Engineer: The target is a sigma-70 family RNA polymerase sigma factor.

Target sequence: MTDRNPRSAEPPPRPGEPADLPPDVPVEFAAFCELHRPRYLSYARVWLPERAEAAAAVQQAFAEIAVHWRELLGSSNPTAHAWQILRGTVAERTRHPVPAAPDRHPADDDLAILHYVVGLAAPEIADVIGTDTASVAGRLRRTMLREASGW

Starting binder: SEEKEEKREKLIKEFREVWNEVKSKGLSEEEIEKKIEKFLEELEKLDEEKLEKFLDKFEKYLEKVKSAKTPAERALAFARIMFFMSAPDEILNQ

Modelled complex:
Amino acid sequence: MTDRNPRSAEPPPRPGEPADLPPDVPVEFAAFCELHRPRYLSYARVWLPERAEAAAAVQQAFAEIAVHWRELLGSSNPTAHAWQILRGTVAERTRHPVPAAPDRHPADDDLAILHYVVGLAAPEIADVIGTDTASVAGRLRRTMLREASGW
Amino acid sequence: SEEKEEKREKLIKEFREVWNEVKSKGLSEEEIEKKIEKFLEELEKLDEEKLEKFLDKFEKYLEKVKSAKTPAERALAFARIMFFMSAPDEILNQ
Repeated sequence: MTDRNPRSAEPPPRPGEPADLPPDVPVEFAAFCELHRPRYLSYARVWLPERAEAAAAVQQAFAEIAVHWRELLGSSNPTAHAWQILRGTVAERTRHPVPAAPDRHPADDDLAILHYVVGLAAPEIADVIGTDTASVAGRLRRTMLREASGW
Repeated sequence: SEEKEEKREKLIKEFREVWNEVKSKGLSEEEIEKKIEKFLEELEKLDEEKLEKFLDKFEKYLEKVKSAKTPAERALAFARIMFFMSAPDEILNQ
């Protein structure tokens, strides 16, 4: 049993295919998509208010994740990698990005959006972005204090 | 005072209008109304000077949401308002 991953079945999904692929996709990938789709979509709609555009961005991100699924599973943090693919896809499609500023951290902006706009609790955010609850809570508190200093 | 009560009511109405514009997000109307109720309870705990300072600042943040040029800027400004509504006394004590 030296080859843990022989491919005797159909090849992996081609790039650009919808995230809701035929039954021959790995069951683990289908489960990942079902778990993350609602929260990925809620995030995407903040940046892409048109329903079809947000759905297309999430579908494109899932297609990219599908192409690299086995490499992702072998990485140190598949969930965080998948989240970065979604962030990048949404950013590419956003026509009017928020201007950069020296004190802004886009990842902290994402946490504030996920928490206060999407309505996720810190453990749920941690599950979405691939980190631990304490890290999310600490970063949200730092963001809160930074905003308060601007009173 | 009567002026502060009137201003508070006006700002809450404006907050609801802003939330309705951002409403494609995951928070339900029930969740928002509970946050407003708790917010009003916290405001009642502030003395007159603190209340005036807080309402002036809250109004400025509402104007930032209204003047936002993009949905993303509006969402970020709205996140700030939600933060300030959650802990008015803590914000003033910074």

All structures and outcomes here are computed predictions, and none is a measurement.

What does A79G do in the binder's fourth helix?

Analyst: Predicted binding is about the same, so the starting design remains the running best. A79 rests against target A112 and Y116, whereas glycine only grazes Y116 and M144, and binder L27 loses target G119. The methyl group appears dispensable.

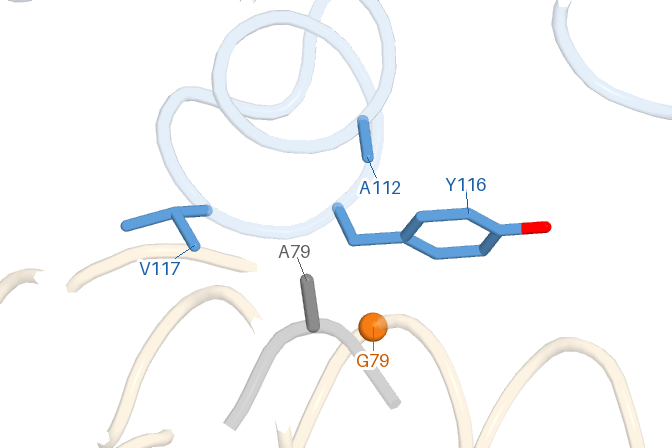
A79G beside target A112, Y116 and V117, with the old side chain gray, the new one orange and target residues blue. Only one of the repeated predictions is pictured each time, with dashes for its possible hydrogen bonds; only those that persist from model to model count as bonds in the text.

Engineer: And F54L, in the third helix?

Analyst: The predicted effect is neutral, and the mutation is not kept. The phenylalanine only brushes target W151, and leucine has no lasting target contact, so there is probably little to lose.

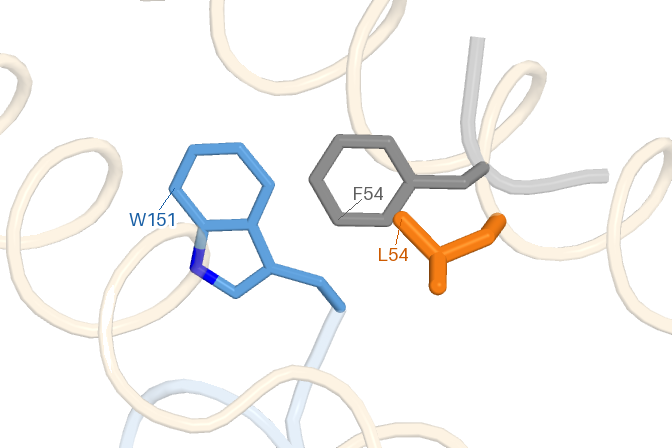
F54L beside target W151.

Engineer: How does K57A/R80K fare?

Analyst: The calculation has no preference, so the running best stands. In helix 3, alanine loses the lysine's hydrogen bond to the backbone of target W151 but still touches that residue. In helix 4, lysine preserves the arginine's positive charge and its salt bridge to target E147.

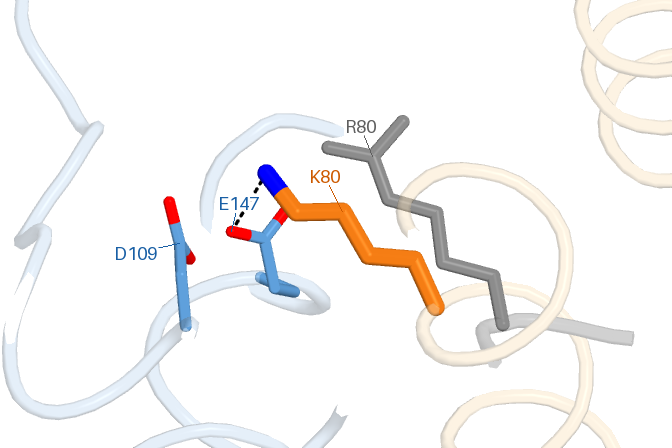
R80K with target D109 and E147.

Engineer: What about K25R, in a binder loop?

Analyst: This mutant is about as likely to bind, by the model, and is set aside. The lysine has no steady partner, while arginine reaches target R45 and V46. Binder L76 also gains target W47, and binder F83 gains target T143, yet these added contacts bring no predicted benefit.

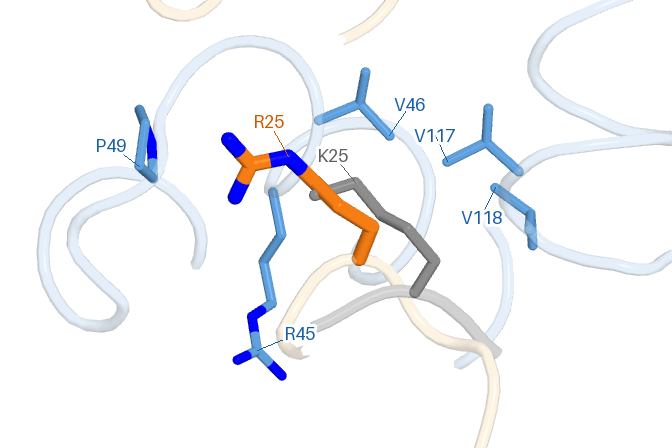
K25R with target R45, V46, P49, V117 and V118.

Engineer: And I91L, near the end of helix 4?

Analyst: Predicted binding holds level, and isoleucine stays. Leucine keeps target A148 but trades W151 for L145. Binder F83 and P88 gain contacts while binder Y61 loses target W151, which suggests an even exchange.

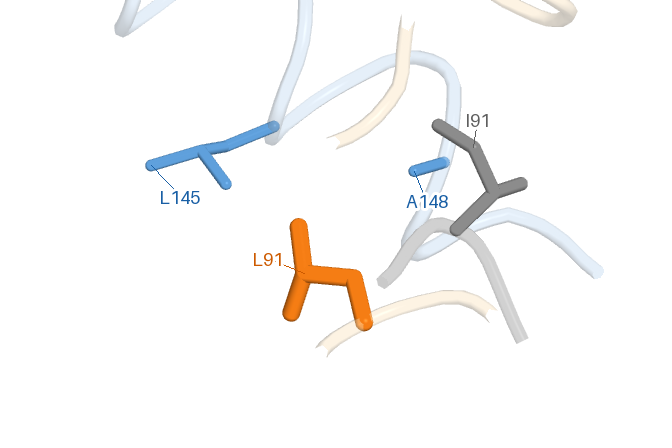
I91L with target L145 and A148, the old binder overlaid on the new pose.

Engineer: What happens with L27M/R80K?

Analyst: It is predicted to bind better and becomes the running best. In the loop, the longer, flexible methionine keeps the leucine's contact with target G119 and adds Y116. Binder K80 retains the salt bridge to target E147 and adds M144. R80K was neutral alongside K57A, but neither mutation appears alone, so the credit belongs to the pair.

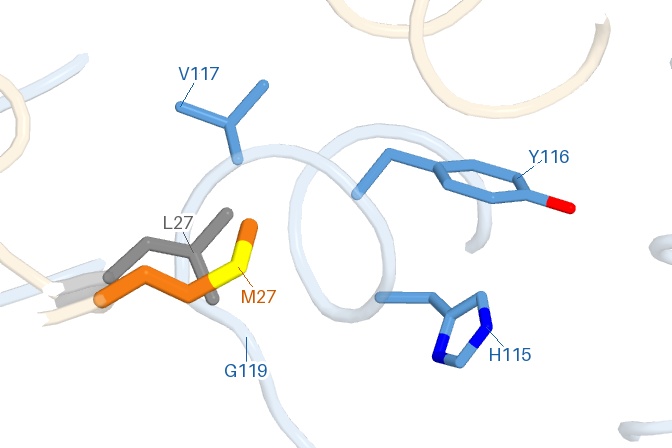
L27M with target H115, Y116, V117 and G119.

Engineer: On that background, what does M82E/E90I do?

Analyst: The calculation strongly disfavors it, and it is dropped. In the running best, these helix 4 residues have distinct roles: M82 lies against target Y116, and E90 forms a salt bridge with target R141. The mutant cannot be placed reliably. Adding charge at a hydrophobic contact or removing it from a salt bridge could each be responsible.

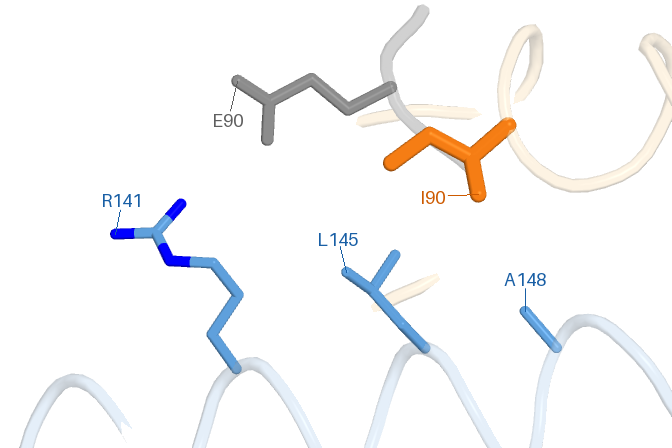
E90I with target R141, L145 and A148.

Engineer: How about L92P?

Analyst: It is a far poorer predicted binder, so leucine stays. L92 only skims target W151, and proline makes no steady contact. However, binder K80, F83 and F84 lose target M144, L145 and A148, respectively. Proline lacks the backbone hydrogen that helices use for bonding, so it may distort the end of helix 4.

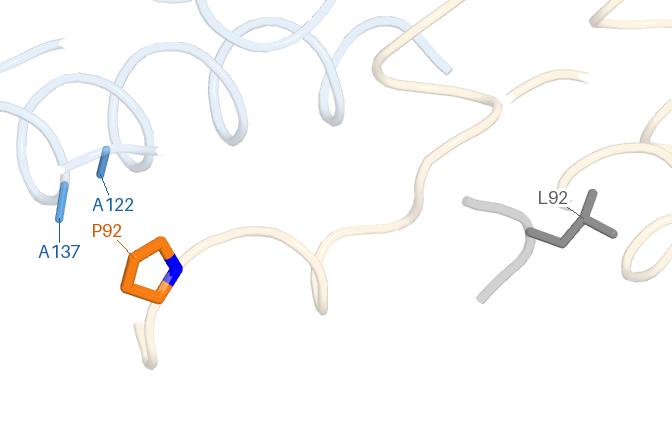
L92P with target A122 and A137, the old binder overlaid on the new pose.

Engineer: And L76Y/F78E, earlier in that helix?

Analyst: The predicted effect is strongly negative, and neither is kept. L76 sits against target D109 and I113, while F78 lightly touches target Y116 and V117. The mutant has no dependable pose. Tyrosine may crowd its site, or glutamate may disrupt hydrophobic packing, but the two cannot be separated.

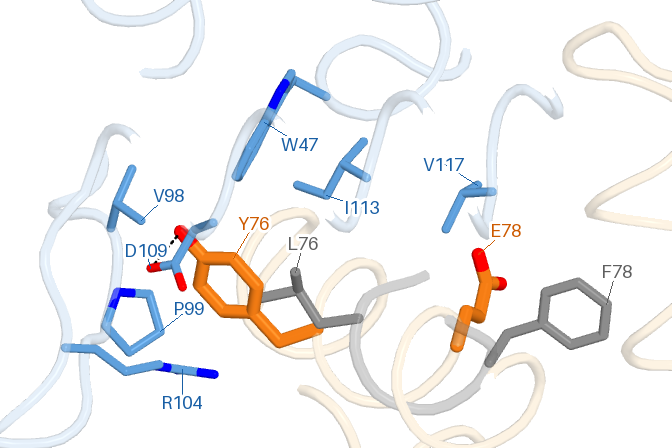
L76Y/F78E with target W47, V98, P99, R104, D109, I113 and V117.

Engineer: What does F83E give?

Analyst: A mutant much less likely to bind, by the model, so it is discarded. F83 nestles among target Y116, M144 and L145, and with glutamate the arrangement of the complex becomes uncertain. Burying a charge among those largely nonpolar side chains is probably costly.

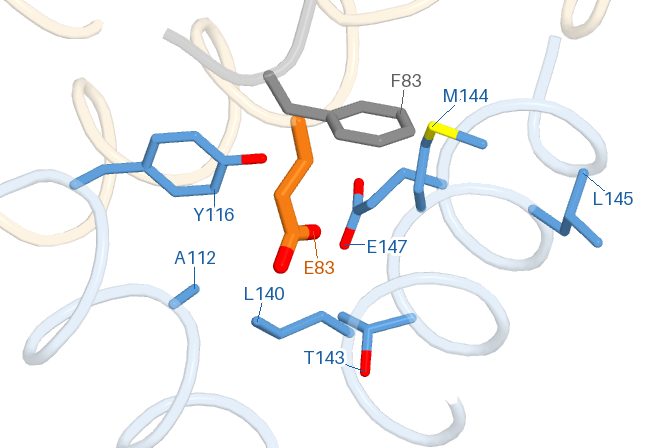
F83E with target A112, Y116, L140, T143, M144, L145 and E147.

Engineer: And A79Y?

Analyst: It is predicted to bind far worse, and alanine stays. A79 fits against target A112 and Y116, while tyrosine yields no trustworthy placement. Since glycine was tolerated, the likely problem is too little room for a ring.

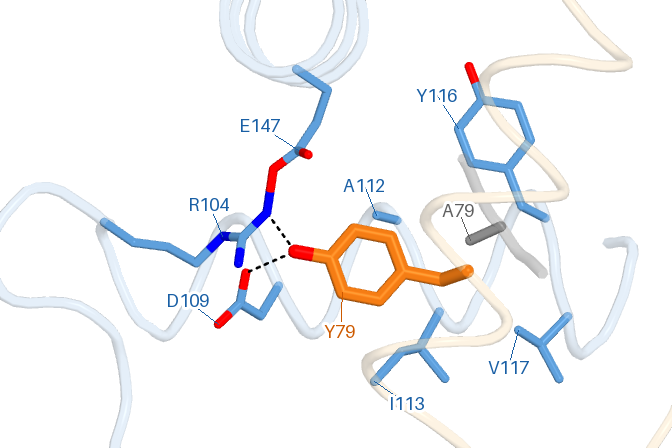
A79Y among target residues including A112, I113 and Y116.

Engineer: What comes of L76T/E90D?

Analyst: The pair is disfavored by the calculation and is not carried forward. Leucine's contacts with target D109 and I113 become faint with threonine, which also grazes R104. Aspartate keeps the salt bridge to target R141. That points to lost packing at binder position 76, though no single mutant confirms it.

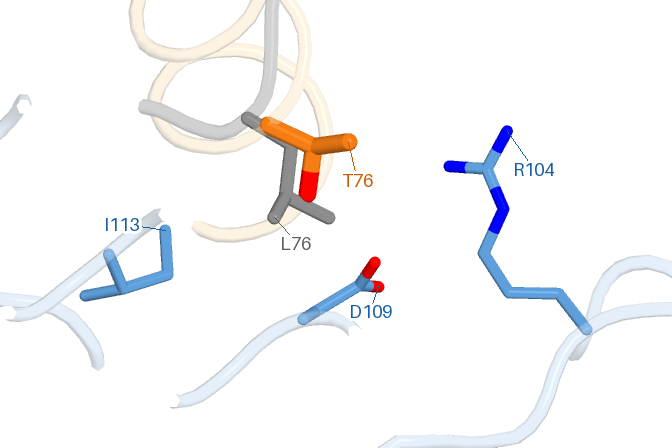
L76T with target R104, D109 and I113.

Engineer: How does M82K do?

Analyst: Its predicted effect is large and negative, so methionine stays. M82 leans on target Y116, and with lysine no convincing complex emerges. Together with the earlier mutant containing M82E, this suggests the position suits a nonpolar side chain over either charge.

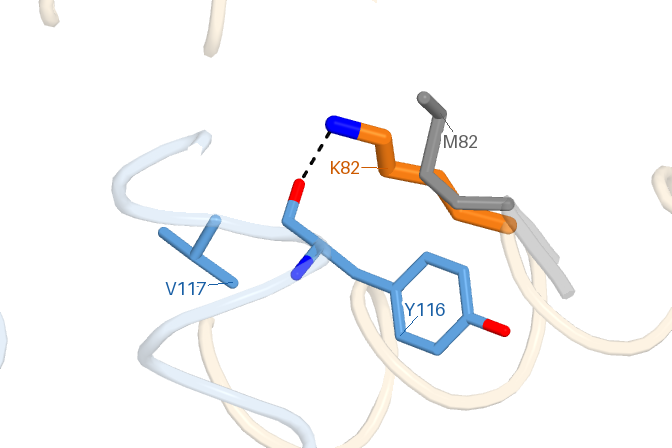
M82K with target Y116 and V117.

Engineer: What about F83A?

Analyst: It is predicted to bind far better and becomes the running best. Alanine keeps target Y116 and M144 and exchanges L145 for T143. Binder K57 gains hydrogen bonds to the target backbone at E147 and S149, and binder Y61 gains one at E147. Binder K80 loses target M144 and its salt bridge to E147. A small nonpolar residue may let the target settle against helix 3, without the charge that glutamate brought.

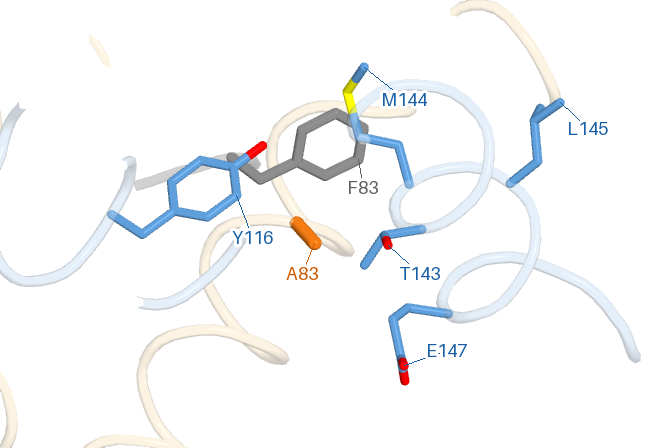
F83A with target Y116, T143, M144, L145 and E147.

Engineer: From there, what does A87I/E90R do?

Analyst: It makes a much poorer predicted binder and is dropped. Binder position 87 shifts from target M144 to A148. E90 now touches target L145, but arginine finds no steady partner. Binder K57 also loses its bond to target S149, and binder L76 and I91 lose target R104 and W151. Added bulk, reversed charge or both may displace the helix.

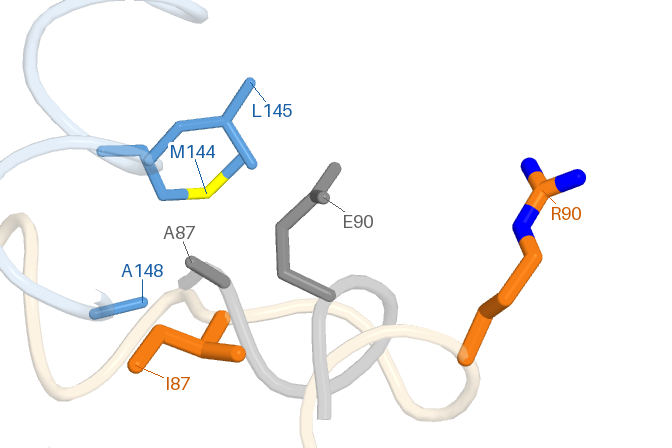
A87I/E90R with target M144, L145 and A148.

Engineer: And E73D/A75I, near the start of helix 4?

Analyst: By the model it is less likely to bind, so the running best holds. Both original residues touch the target only lightly. Aspartate forms a salt bridge with target R104, and isoleucine meets target V46, W47 and I113. Despite these and other gains, binder K57 loses its hydrogen bonds to the target backbone, and binder Y61 loses one to target E147. Those losses may outweigh the new contacts.

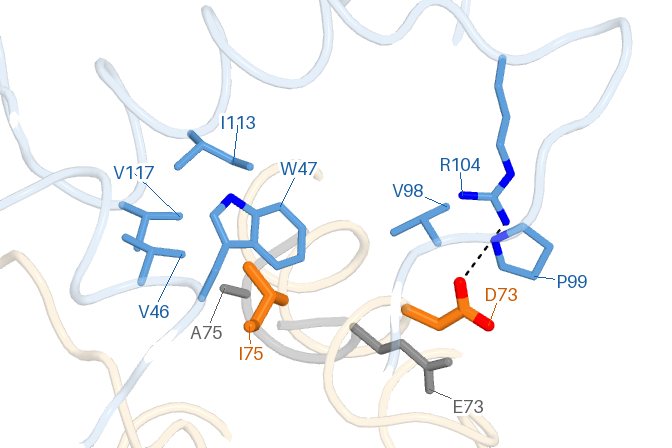
E73D/A75I among target residues including V46, W47, R104 and I113.

Engineer: How does M82I/A83M fare?

Analyst: The predicted effect is negative, and it is not kept. Isoleucine still touches target Y116, while methionine keeps the alanine's partners and adds target E147. Binder K80 regains its salt bridge to that glutamate, but binder G26 and K57 lose their hydrogen bonds to the target backbone. Renewed bulk at position 83 is a plausible cause, though M82I may contribute.

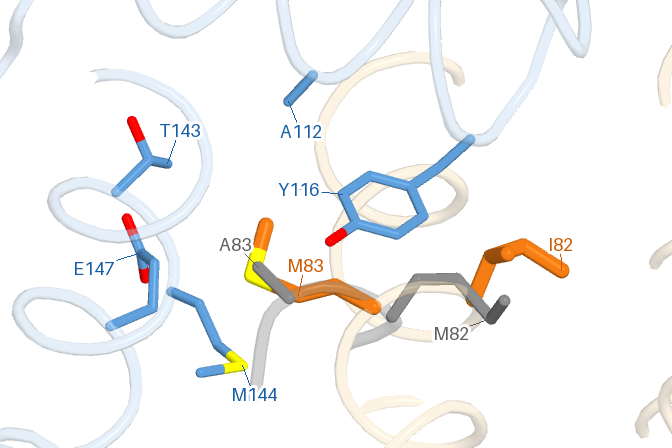
M82I/A83M with target A112, Y116, T143, M144 and E147.

Engineer: Which design is best overall?

Analyst: The one carrying L27M/R80K/F83A, a far better predicted binder than the start, with a confidently modelled interface.

Its sequence: SEEKEEKREKLIKEFREVWNEVKSKGMSEEEIEKKIEKFLEELEKLDEEKLEKFLDKFEKYLEKVKSAKTPAERALAFAKIMAFMSAPDEILNQ

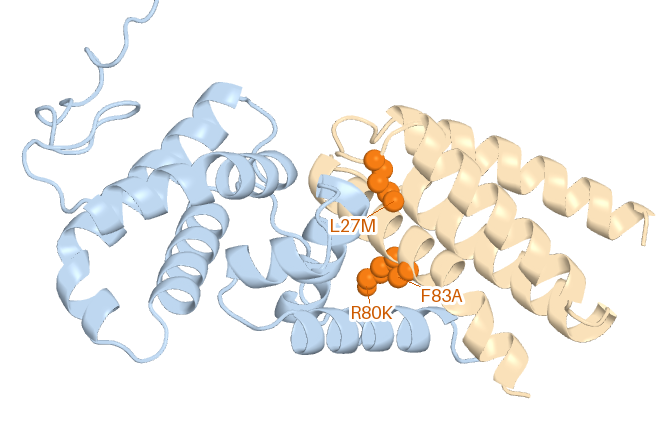
The final complex, with the target pale blue, the binder pale orange and side chains that differ from the start as orange spheres.

Engineer: What does this target want from a binder?

Analyst: The predictions favor a largely nonpolar face on helix 4, with side chains sized to fit. That means small residues at binder positions 79 and 83, facing target A112, I113, Y116, T143 and M144, and probably at 87 too. Larger hydrophobic residues suit binder position 82, against target Y116, and apparently 76, against target I113. Binder F84 and I91 cover target W151, while binder K80 pairs with target D103.

Beyond that helix, the favored design hydrogen-bonds to the target backbone, through binder G26 to target V117 and through binder K57 and Y61 around target E147. The predictions argue against charge at binder positions 82 or 83, bulk at 79 or 83, proline at 92, and extra contacts that come at the expense of those hydrogen bonds.